Interviewer: What chemical problem does this site pose?

Designer: The target, an archaeal HEPN domain-containing protein, presents a mostly helical surface where greasy side chains sit among acids and bases. An antibody Fv has to cover the former while finding partners for the latter. Every structure and binding effect here is computed, not measured.

Interviewer: The target sequence is: MGNYHELINKAQKEINSSDHLLFVTYNIVKDSKFVFSVTNQLIDAVKYALEALLEFERKSKLIEPYPKQFNFMVETFKKKVSERREFDERTLIFLTKLVVMEQTINTSSLHFRRGDTYVLADEEFGTQAIELQTIKSYFSSAQEFVTKVGDIIEQD

The starting Fv is: VH: QVQLVQSGAEVKKPGESLKISCKGSGYNFTYQEIGWVRQKPGKGLEWVGIILPDLSETRYSPSFQGLVTFSADKSSSTAYLQWSSLQASDTAIYYCARFGSYGRSPAMDVWGQGTTVTVSS VL: QSVLTQPPSASGTPGQRVTISCSGGSSNIGRNNVNWYQQLPATAPKLLIYNNNKRPSGVSDRFSGSKSGTSASLAISGLQSVDEADYFCAAIDDSLSSILFGGGTKLTVL

Co-folded model of the target and the binder:
């Protein structure tokens, strides 16, 4: 299952689902649990696309084997790929924000809804809110990233 | 071609159960919402509710809460509408429709042909 | 059940312009976009206008839509006999978390 075509297809599936949840389902139901669902789906989409790009690069002999954890994949991308493939600094900032978001989700002990926000809480580190407008922005950035990775892979 | 094909007409008595189907083809059924709409004889369109096959999430119009149940089978690309106990007032045509991505607007862009349900004593 | 208000009927002669109104409130049309559906006799509804004034592929540019405040309007220019149908407006109502339809307007082409 290291086929980078399969990985980019999985990324696109997560983007398509997120599009519907954010812009069709949420408009009808207005339940912020869907904002949280989309957050996790966008993280997965970006992880699939990033792995697809790095596997494509490794198979092309342009990079060496790399660790498959999300934070390490982002570091490999930053150091070995982003400049050569002409990704801008906004992409690096976005990927880093998603790494932090995944870590926050994994370590939070309490989740609750407050209007159109979804709140992640930890007794020691306080609260962080996942807001609808933030996730709509992340959707746009994720879609752009997945599209560009797909274009890179298809050029060959 | 994107299509929704519904099961055939049903004639039932009050108190009987019924499950009708809506099969999607030509698109990825899992990722697109299915809405259900009722039309009583000679009347307008009424919203019944929505199902998200991907998450198995359902939401019913207040007028239908507790009266019907939606389900979906992702492997057969089929959505279902069912009653546990039909009433004469359930006599109507029932449409399924999918929500399209027209400018990220919740619009029902493909409709099934309708299933006529007749409930008579 | 709440519905959006439409005139029950409208008529025109071939070549004329006809408008169909749709009236709602602040919890539905006032906050949300309006869609229009055409239902030809003995057929399923068909999406005619989405997002207030957009046409799906395959819908004639003789059909147009608009929205102002809590009201919407469908216009049909160059009226043809094939336009004889029922027309329904629809919008999400935030207080009901549901789609509301108008009562429908039966258009007759004389």

Numbering is sequential along each chain. H: and L: mark the antibody's heavy and light chains, and target residues have no prefix. What's the predicted effect on binding of asparagine in place of H:Tyr31 and lysine in place of H:Ser101?

Designer: Neutral. H:Lys101 trades serine's hydrogen bond to His20 for packing there and a salt bridge with Asp19, while H:Asn31 gives up tyrosine's contacts with Lys13 and Ser17. Gain and loss may cancel. The starting design remains the baseline for the next round.

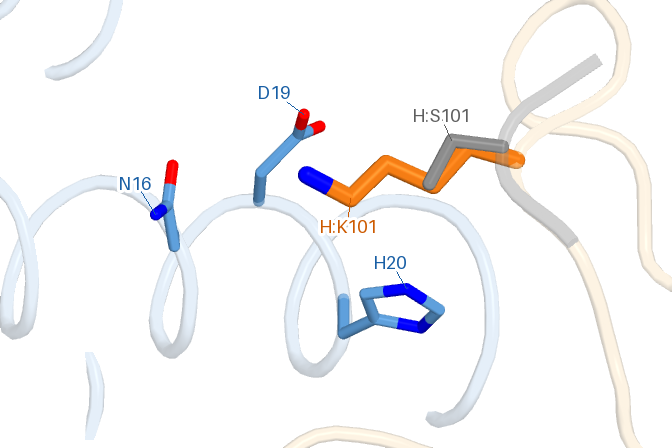
Lysine in place of H:Ser101 near Asp19 and His20, with the old side chain gray, the new one orange and the target blue. The close-ups each come from a single predicted structure, whose polar contacts are dashed; the text counts only contacts that most of the models share.

Interviewer: Are asparagine in place of H:Phe99 and lysine in place of H:Arg104 expected to increase affinity?

Designer: No, a decrease is expected. In the baseline's third heavy loop, H:Phe99 covers Val24 and Ile28, and H:Arg104 pairs with Asp19 while lying against Phe23 and Phe139. The variant has no reliable pose, so lost hydrophobic cover is only a guess.

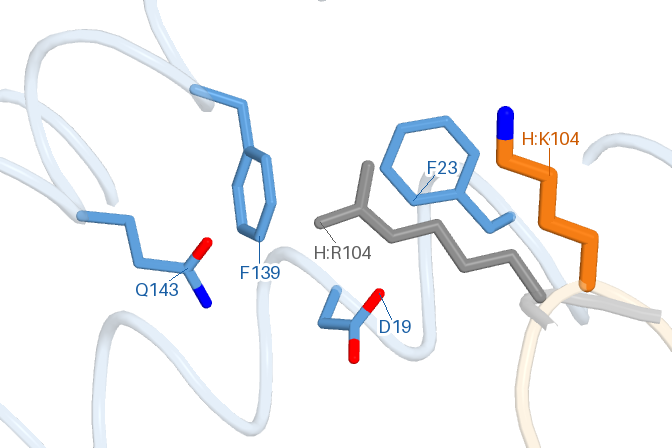
Lysine in place of H:Arg104, with Asp19, Phe23 and Phe139.

Interviewer: Consider glycine in place of H:Ser101, methionine in place of H:Pro106 and tryptophan in place of L:Ile92. Do they raise, lower or preserve predicted binding?

Designer: They lower it sharply. H:Pro106 and L:Ile92 both touch Ile28, where larger residues may crowd, and glycine cannot keep serine's side-chain bond to His20. The variant's placement is too uncertain to confirm either idea.

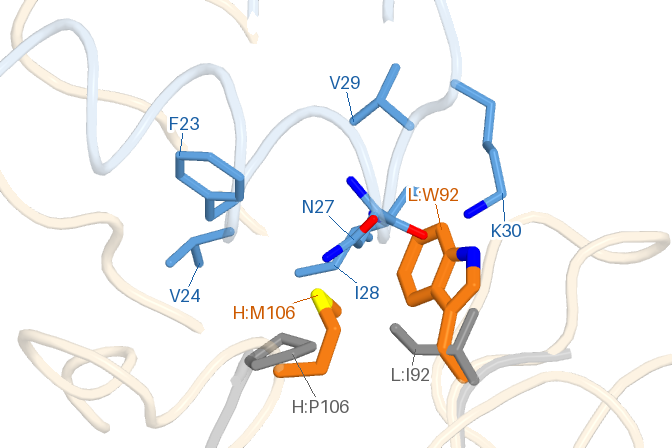
Methionine in place of H:Pro106 and tryptophan in place of L:Ile92, laid onto the earlier pose near Asn27 and Ile28.

Interviewer: What's the predicted effect of isoleucine in place of H:Glu33, histidine in place of H:Ser101 and asparagine in place of L:Ile92?

Designer: Negative. H:Glu33 hydrogen-bonds to His20 and Thr25, which isoleucine's side chain cannot do, and asparagine puts a polar group where L:Ile92 meets Ile28. Both may cost something, though no dependable pose emerges.

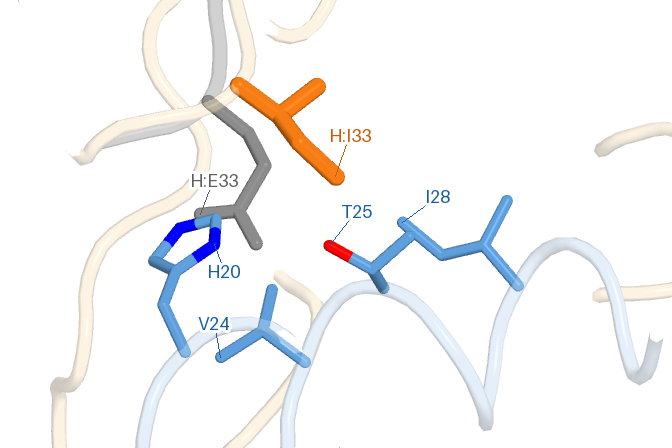
Isoleucine in place of H:Glu33, with His20, Val24 and Thr25.

Interviewer: Should we expect higher affinity with arginine in place of H:Phe99, methionine in place of H:Arg104 and asparagine in place of L:Ile92?

Designer: No, a large decrease is expected. The new contacts are unresolved, but the edits remove Asp19's charged partner and replace two hydrophobic neighbours of Ile28 with polar ones.

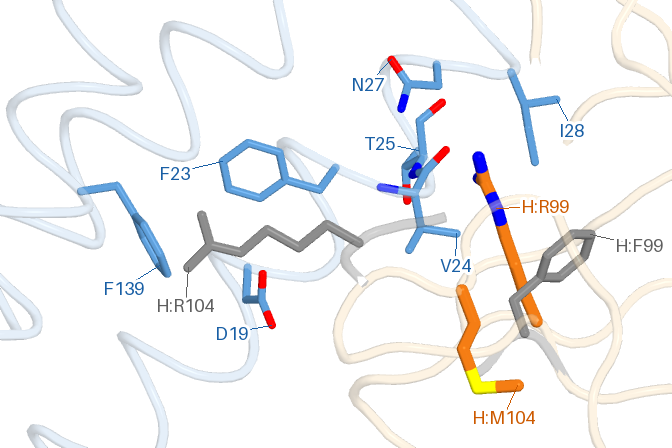
Arginine in place of H:Phe99 and methionine in place of H:Arg104, laid onto the earlier pose near Asp19, Val24 and Ile28.

Interviewer: Take aspartate in place of H:Glu33, isoleucine in place of H:Leu52 and isoleucine in place of H:Phe99. Does predicted binding rise, fall or hold?

Designer: It rises greatly. The shorter H:Asp33 still bonds to His20 and Thr25. H:Ile52 keeps Thr25 and exchanges Leu21 for Phe34, while H:Ile99 keeps Ile28 and releases Val24. The backbone of H:Arg104 gains a bond to Asn27. Compact side chains may let the loops seat better, though no single edit can take the credit. All three enter the baseline.

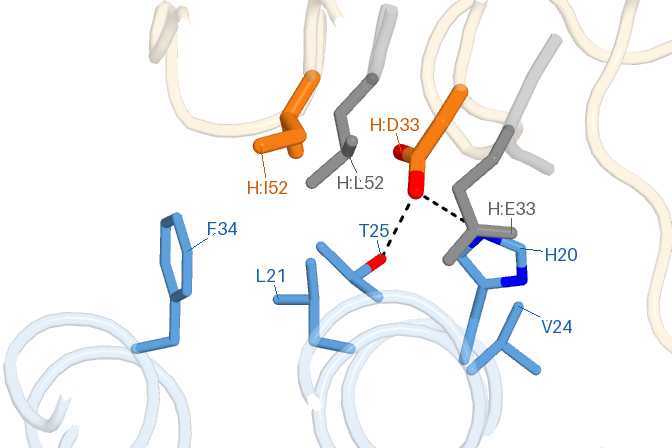
Aspartate in place of H:Glu33 and isoleucine in place of H:Leu52, with His20, Thr25 and Phe34.

Interviewer: What's the computed effect of histidine in place of both H:Tyr31 and H:Gln32, with arginine in place of L:Ser95?

Designer: Positive. Position 31 shifts from Ser17 to Lys13, H:His32 only grazes His20 as glutamine did, and L:95 has no lasting contact either way. H:Asp54 gains a hydrogen bond to Gln41, but the Asn27 bond and H:Ile99's contact with Ile28 disappear. The contacts don't clearly explain the gain. These edits carry forward.

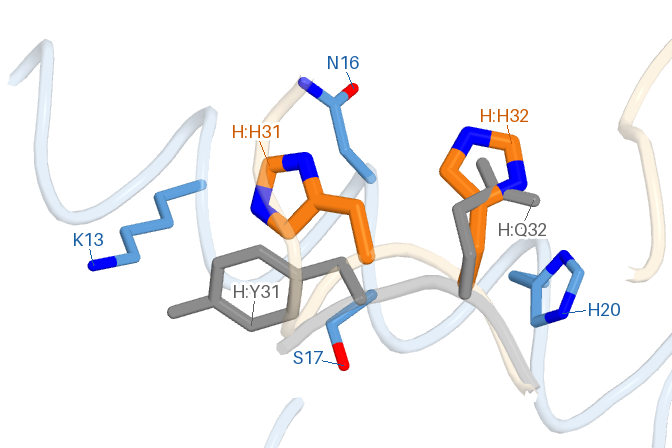
Histidines in place of H:Tyr31 and H:Gln32, with Lys13, Ser17 and His20.

Interviewer: Are valine in place of H:Leu55 and lysine in place of H:Arg59 expected to improve affinity?

Designer: No, it is expected to fall. In the second heavy loop, leucine spans Leu21, Phe34 and Ser37, whereas valine reaches only Phe34. Lysine keeps Val29 but loses arginine's Phe34 contact and Asp31 salt bridge. Reach seems to matter here, so the baseline stands.

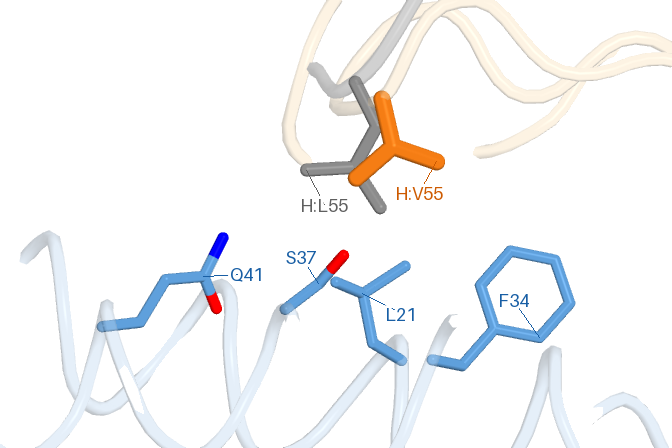
Valine in place of H:Leu55, with Leu21, Phe34 and Ser37.

Interviewer: Consider serine in place of H:Asp33, glutamine in place of H:Ile99 and proline in place of L:Asp94. Where does predicted binding go?

Designer: Far down. Proline cannot keep L:Asp94's salt bridge with Lys30, serine may not reproduce the bonds to His20 and Thr25, and glutamine makes a hydrophobic position polar. Without a trustworthy pose, these remain inferences.

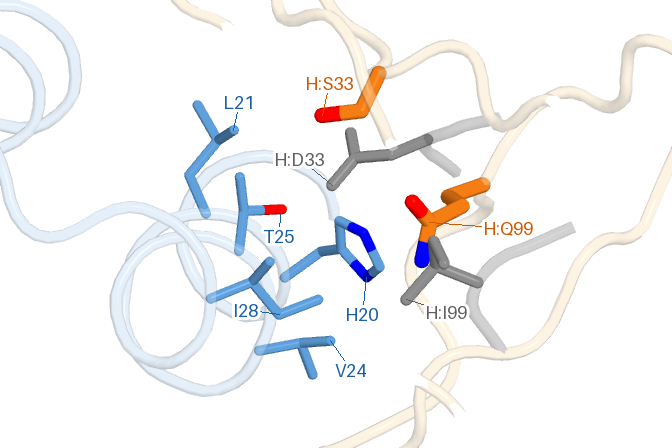
Serine in place of H:Asp33 and glutamine in place of H:Ile99, with His20, Thr25 and Ile28.

Interviewer: What's the predicted effect of threonine in place of H:Arg59, lysine in place of H:Arg104 and tyrosine in place of L:Asp94?

Designer: Strongly negative. The old residues form salt bridges with Asp31, Asp19 and Lys30 respectively, and only lysine retains a charge. Lost pairing is a plausible cause, though the modelled complex is unreliable.

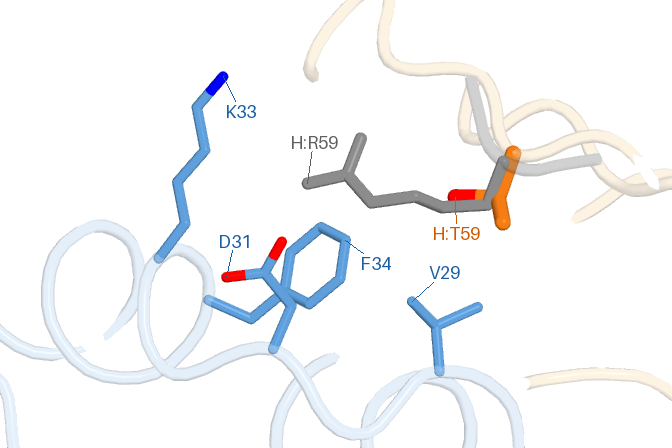
Threonine in place of H:Arg59, with Val29, Asp31 and Phe34.

Interviewer: Is higher affinity expected from threonine in place of H:Asp33 and leucine in place of H:Tyr102?

Designer: Yes, an increase is expected. H:Thr33 keeps a hydrogen bond to Thr25, and its His20 bond now involves backbone. Neither residue at H:102 steadily touches the target. An uncharged group may be easier to bury, but some contacts are lost, including the Gln41 bond, so the cause is unclear. Both edits join the baseline.

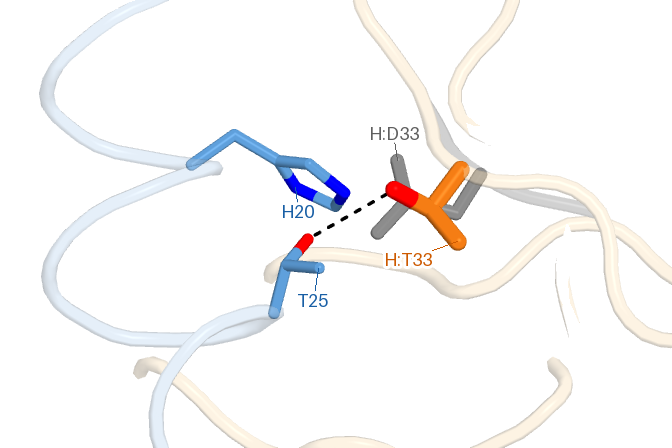
Threonine in place of H:Asp33, with His20 and Thr25.

Interviewer: Consider phenylalanine in place of both H:Leu55 and H:Arg104. Does that raise, lower or preserve predicted binding?

Designer: It lowers it greatly. H:Phe55 adds Phe34 to leucine's contacts, and H:Phe104 lies against Phe23, Phe139 and Asp19. But the Asp19 salt bridge is gone, H:Arg59 loses Asp31, and H:Ile52 and H:Glu57 leave Phe34. Aromatic packing apparently fails to repay those losses.

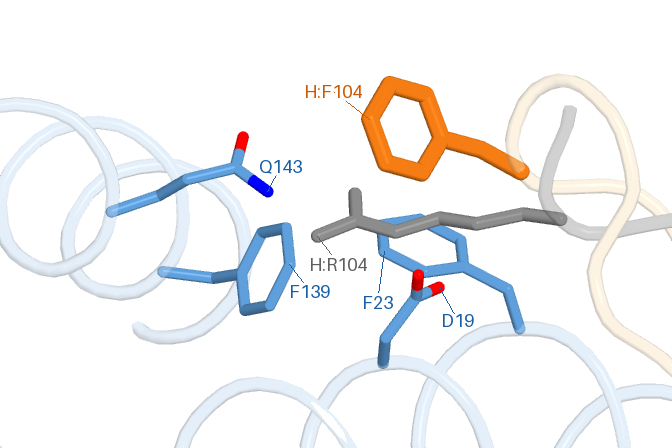
Phenylalanine in place of H:Arg104 near Asp19, Phe23 and Phe139, with the old binder laid onto the new pose.

Interviewer: And the predicted effect of glutamine in place of H:Ser101 and valine in place of L:Ile92?

Designer: Positive. Serine bonds only to His20, while the longer glutamine bonds to Asp19 too and rests against His20. L:Val92 preserves the contacts with Asn27 and Ile28, H:Ile99 regains Ile28, and H:Arg104 adds Val24. The pair probably improves the fit along this helix, and both are kept.

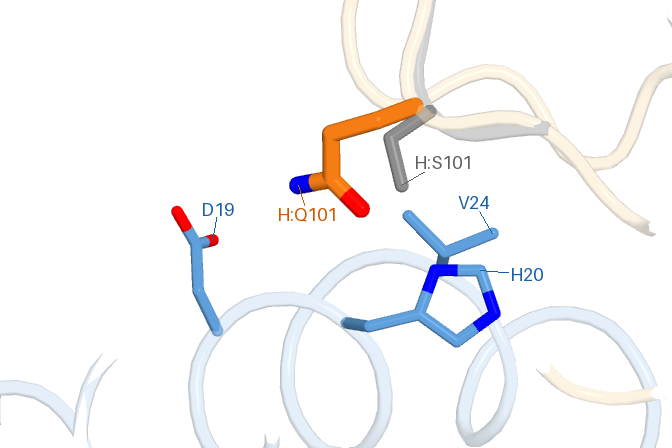
Glutamine in place of H:Ser101, with Asp19, His20 and Val24.

Interviewer: Are isoleucine in place of H:Thr30 and asparagine in place of H:Arg59 expected to increase affinity?

Designer: No, a steep drop is expected. H:Thr30 merely brushes Ser17, and isoleucine makes no stable contact. H:Asn59 keeps Val29 but loses Phe34 and the Asp31 salt bridge, which seems to outweigh any relief from removing a positive charge near Arg113.

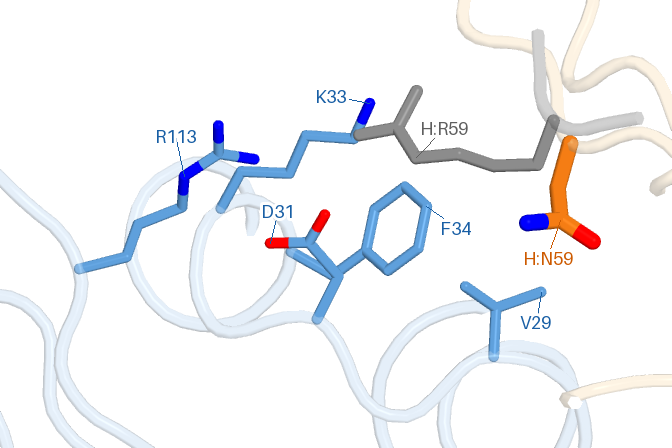
Asparagine in place of H:Arg59, with Asp31, Phe34 and Arg113.

Interviewer: Consider tyrosine in place of H:His31, serine in place of H:His32 and isoleucine in place of H:Arg104. What happens to predicted binding?

Designer: It falls a long way. H:Tyr31 trades Lys13 for Ser17, and both it and H:Ser32 make backbone hydrogen bonds with His20. But H:Ile104 loses arginine's hold on Asp19, Phe23 and Val24, which may be the main cost. The baseline is unchanged.

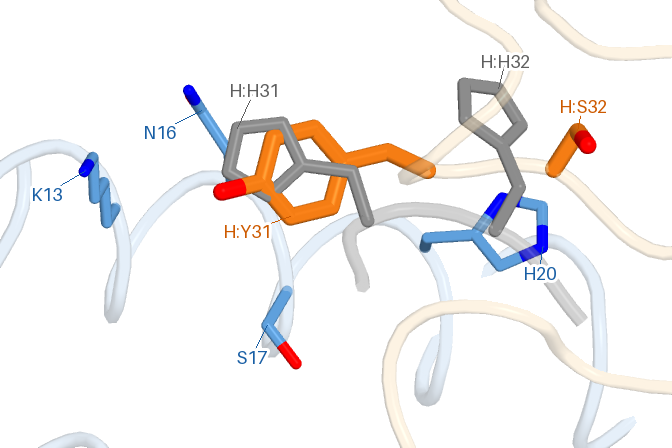
Tyrosine in place of H:His31 and serine in place of H:His32, with Lys13, Ser17 and His20.

Interviewer: Which design comes out best?

Designer: The one carrying H:His31, H:His32, H:Thr33, H:Ile52, H:Ile99, H:Gln101, H:Leu102, L:Val92 and L:Arg95. It has a confidently modelled interface and is predicted to bind far better than the start.

Its sequence is: VH: QVQLVQSGAEVKKPGESLKISCKGSGYNFTHHTIGWVRQKPGKGLEWVGIIIPDLSETRYSPSFQGLVTFSADKSSSTAYLQWSSLQASDTAIYYCARIGQLGRSPAMDVWGQGTTVTVSS VL: QSVLTQPPSASGTPGQRVTISCSGGSSNIGRNNVNWYQQLPATAPKLLIYNNNKRPSGVSDRFSGSKSGTSASLAISGLQSVDEADYFCAAVDDRLSSILFGGGTKLTVL

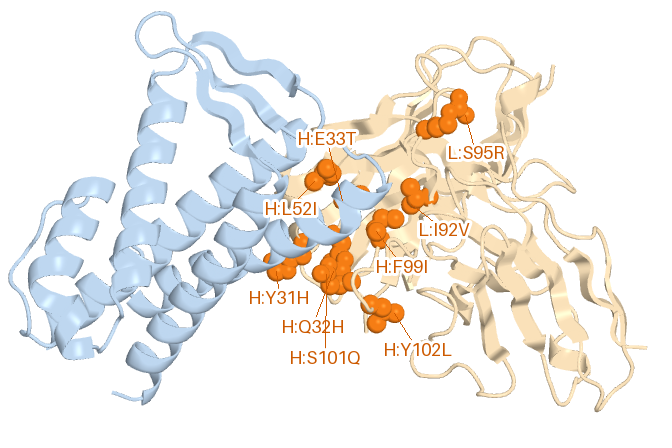
The final complex, with the target pale blue, the binder pale orange and the changed side chains as orange spheres.

Interviewer: What does this target want from a binder?

Designer: The predictions favor arginines at H:104 and H:59, pairing with Asp19 and Asp31 while lying against Phe23 and Phe34. They favor acids at H:57 and L:94, facing Lys33 and Lys30, and hydrogen bonding from threonine at H:33 and glutamine at H:101, around Asp19, His20 and Thr25. Compact hydrophobic residues suit H:99, H:106 and L:92 around Ile28, and H:52 beside Phe34.

Since edits always come in groups, individual effects remain inferred. Still, the predictions argue against polar or oversized replacements around Ile28, resizing H:Leu55, removing the acid at L:94, and replacing either arginine, even with lysine.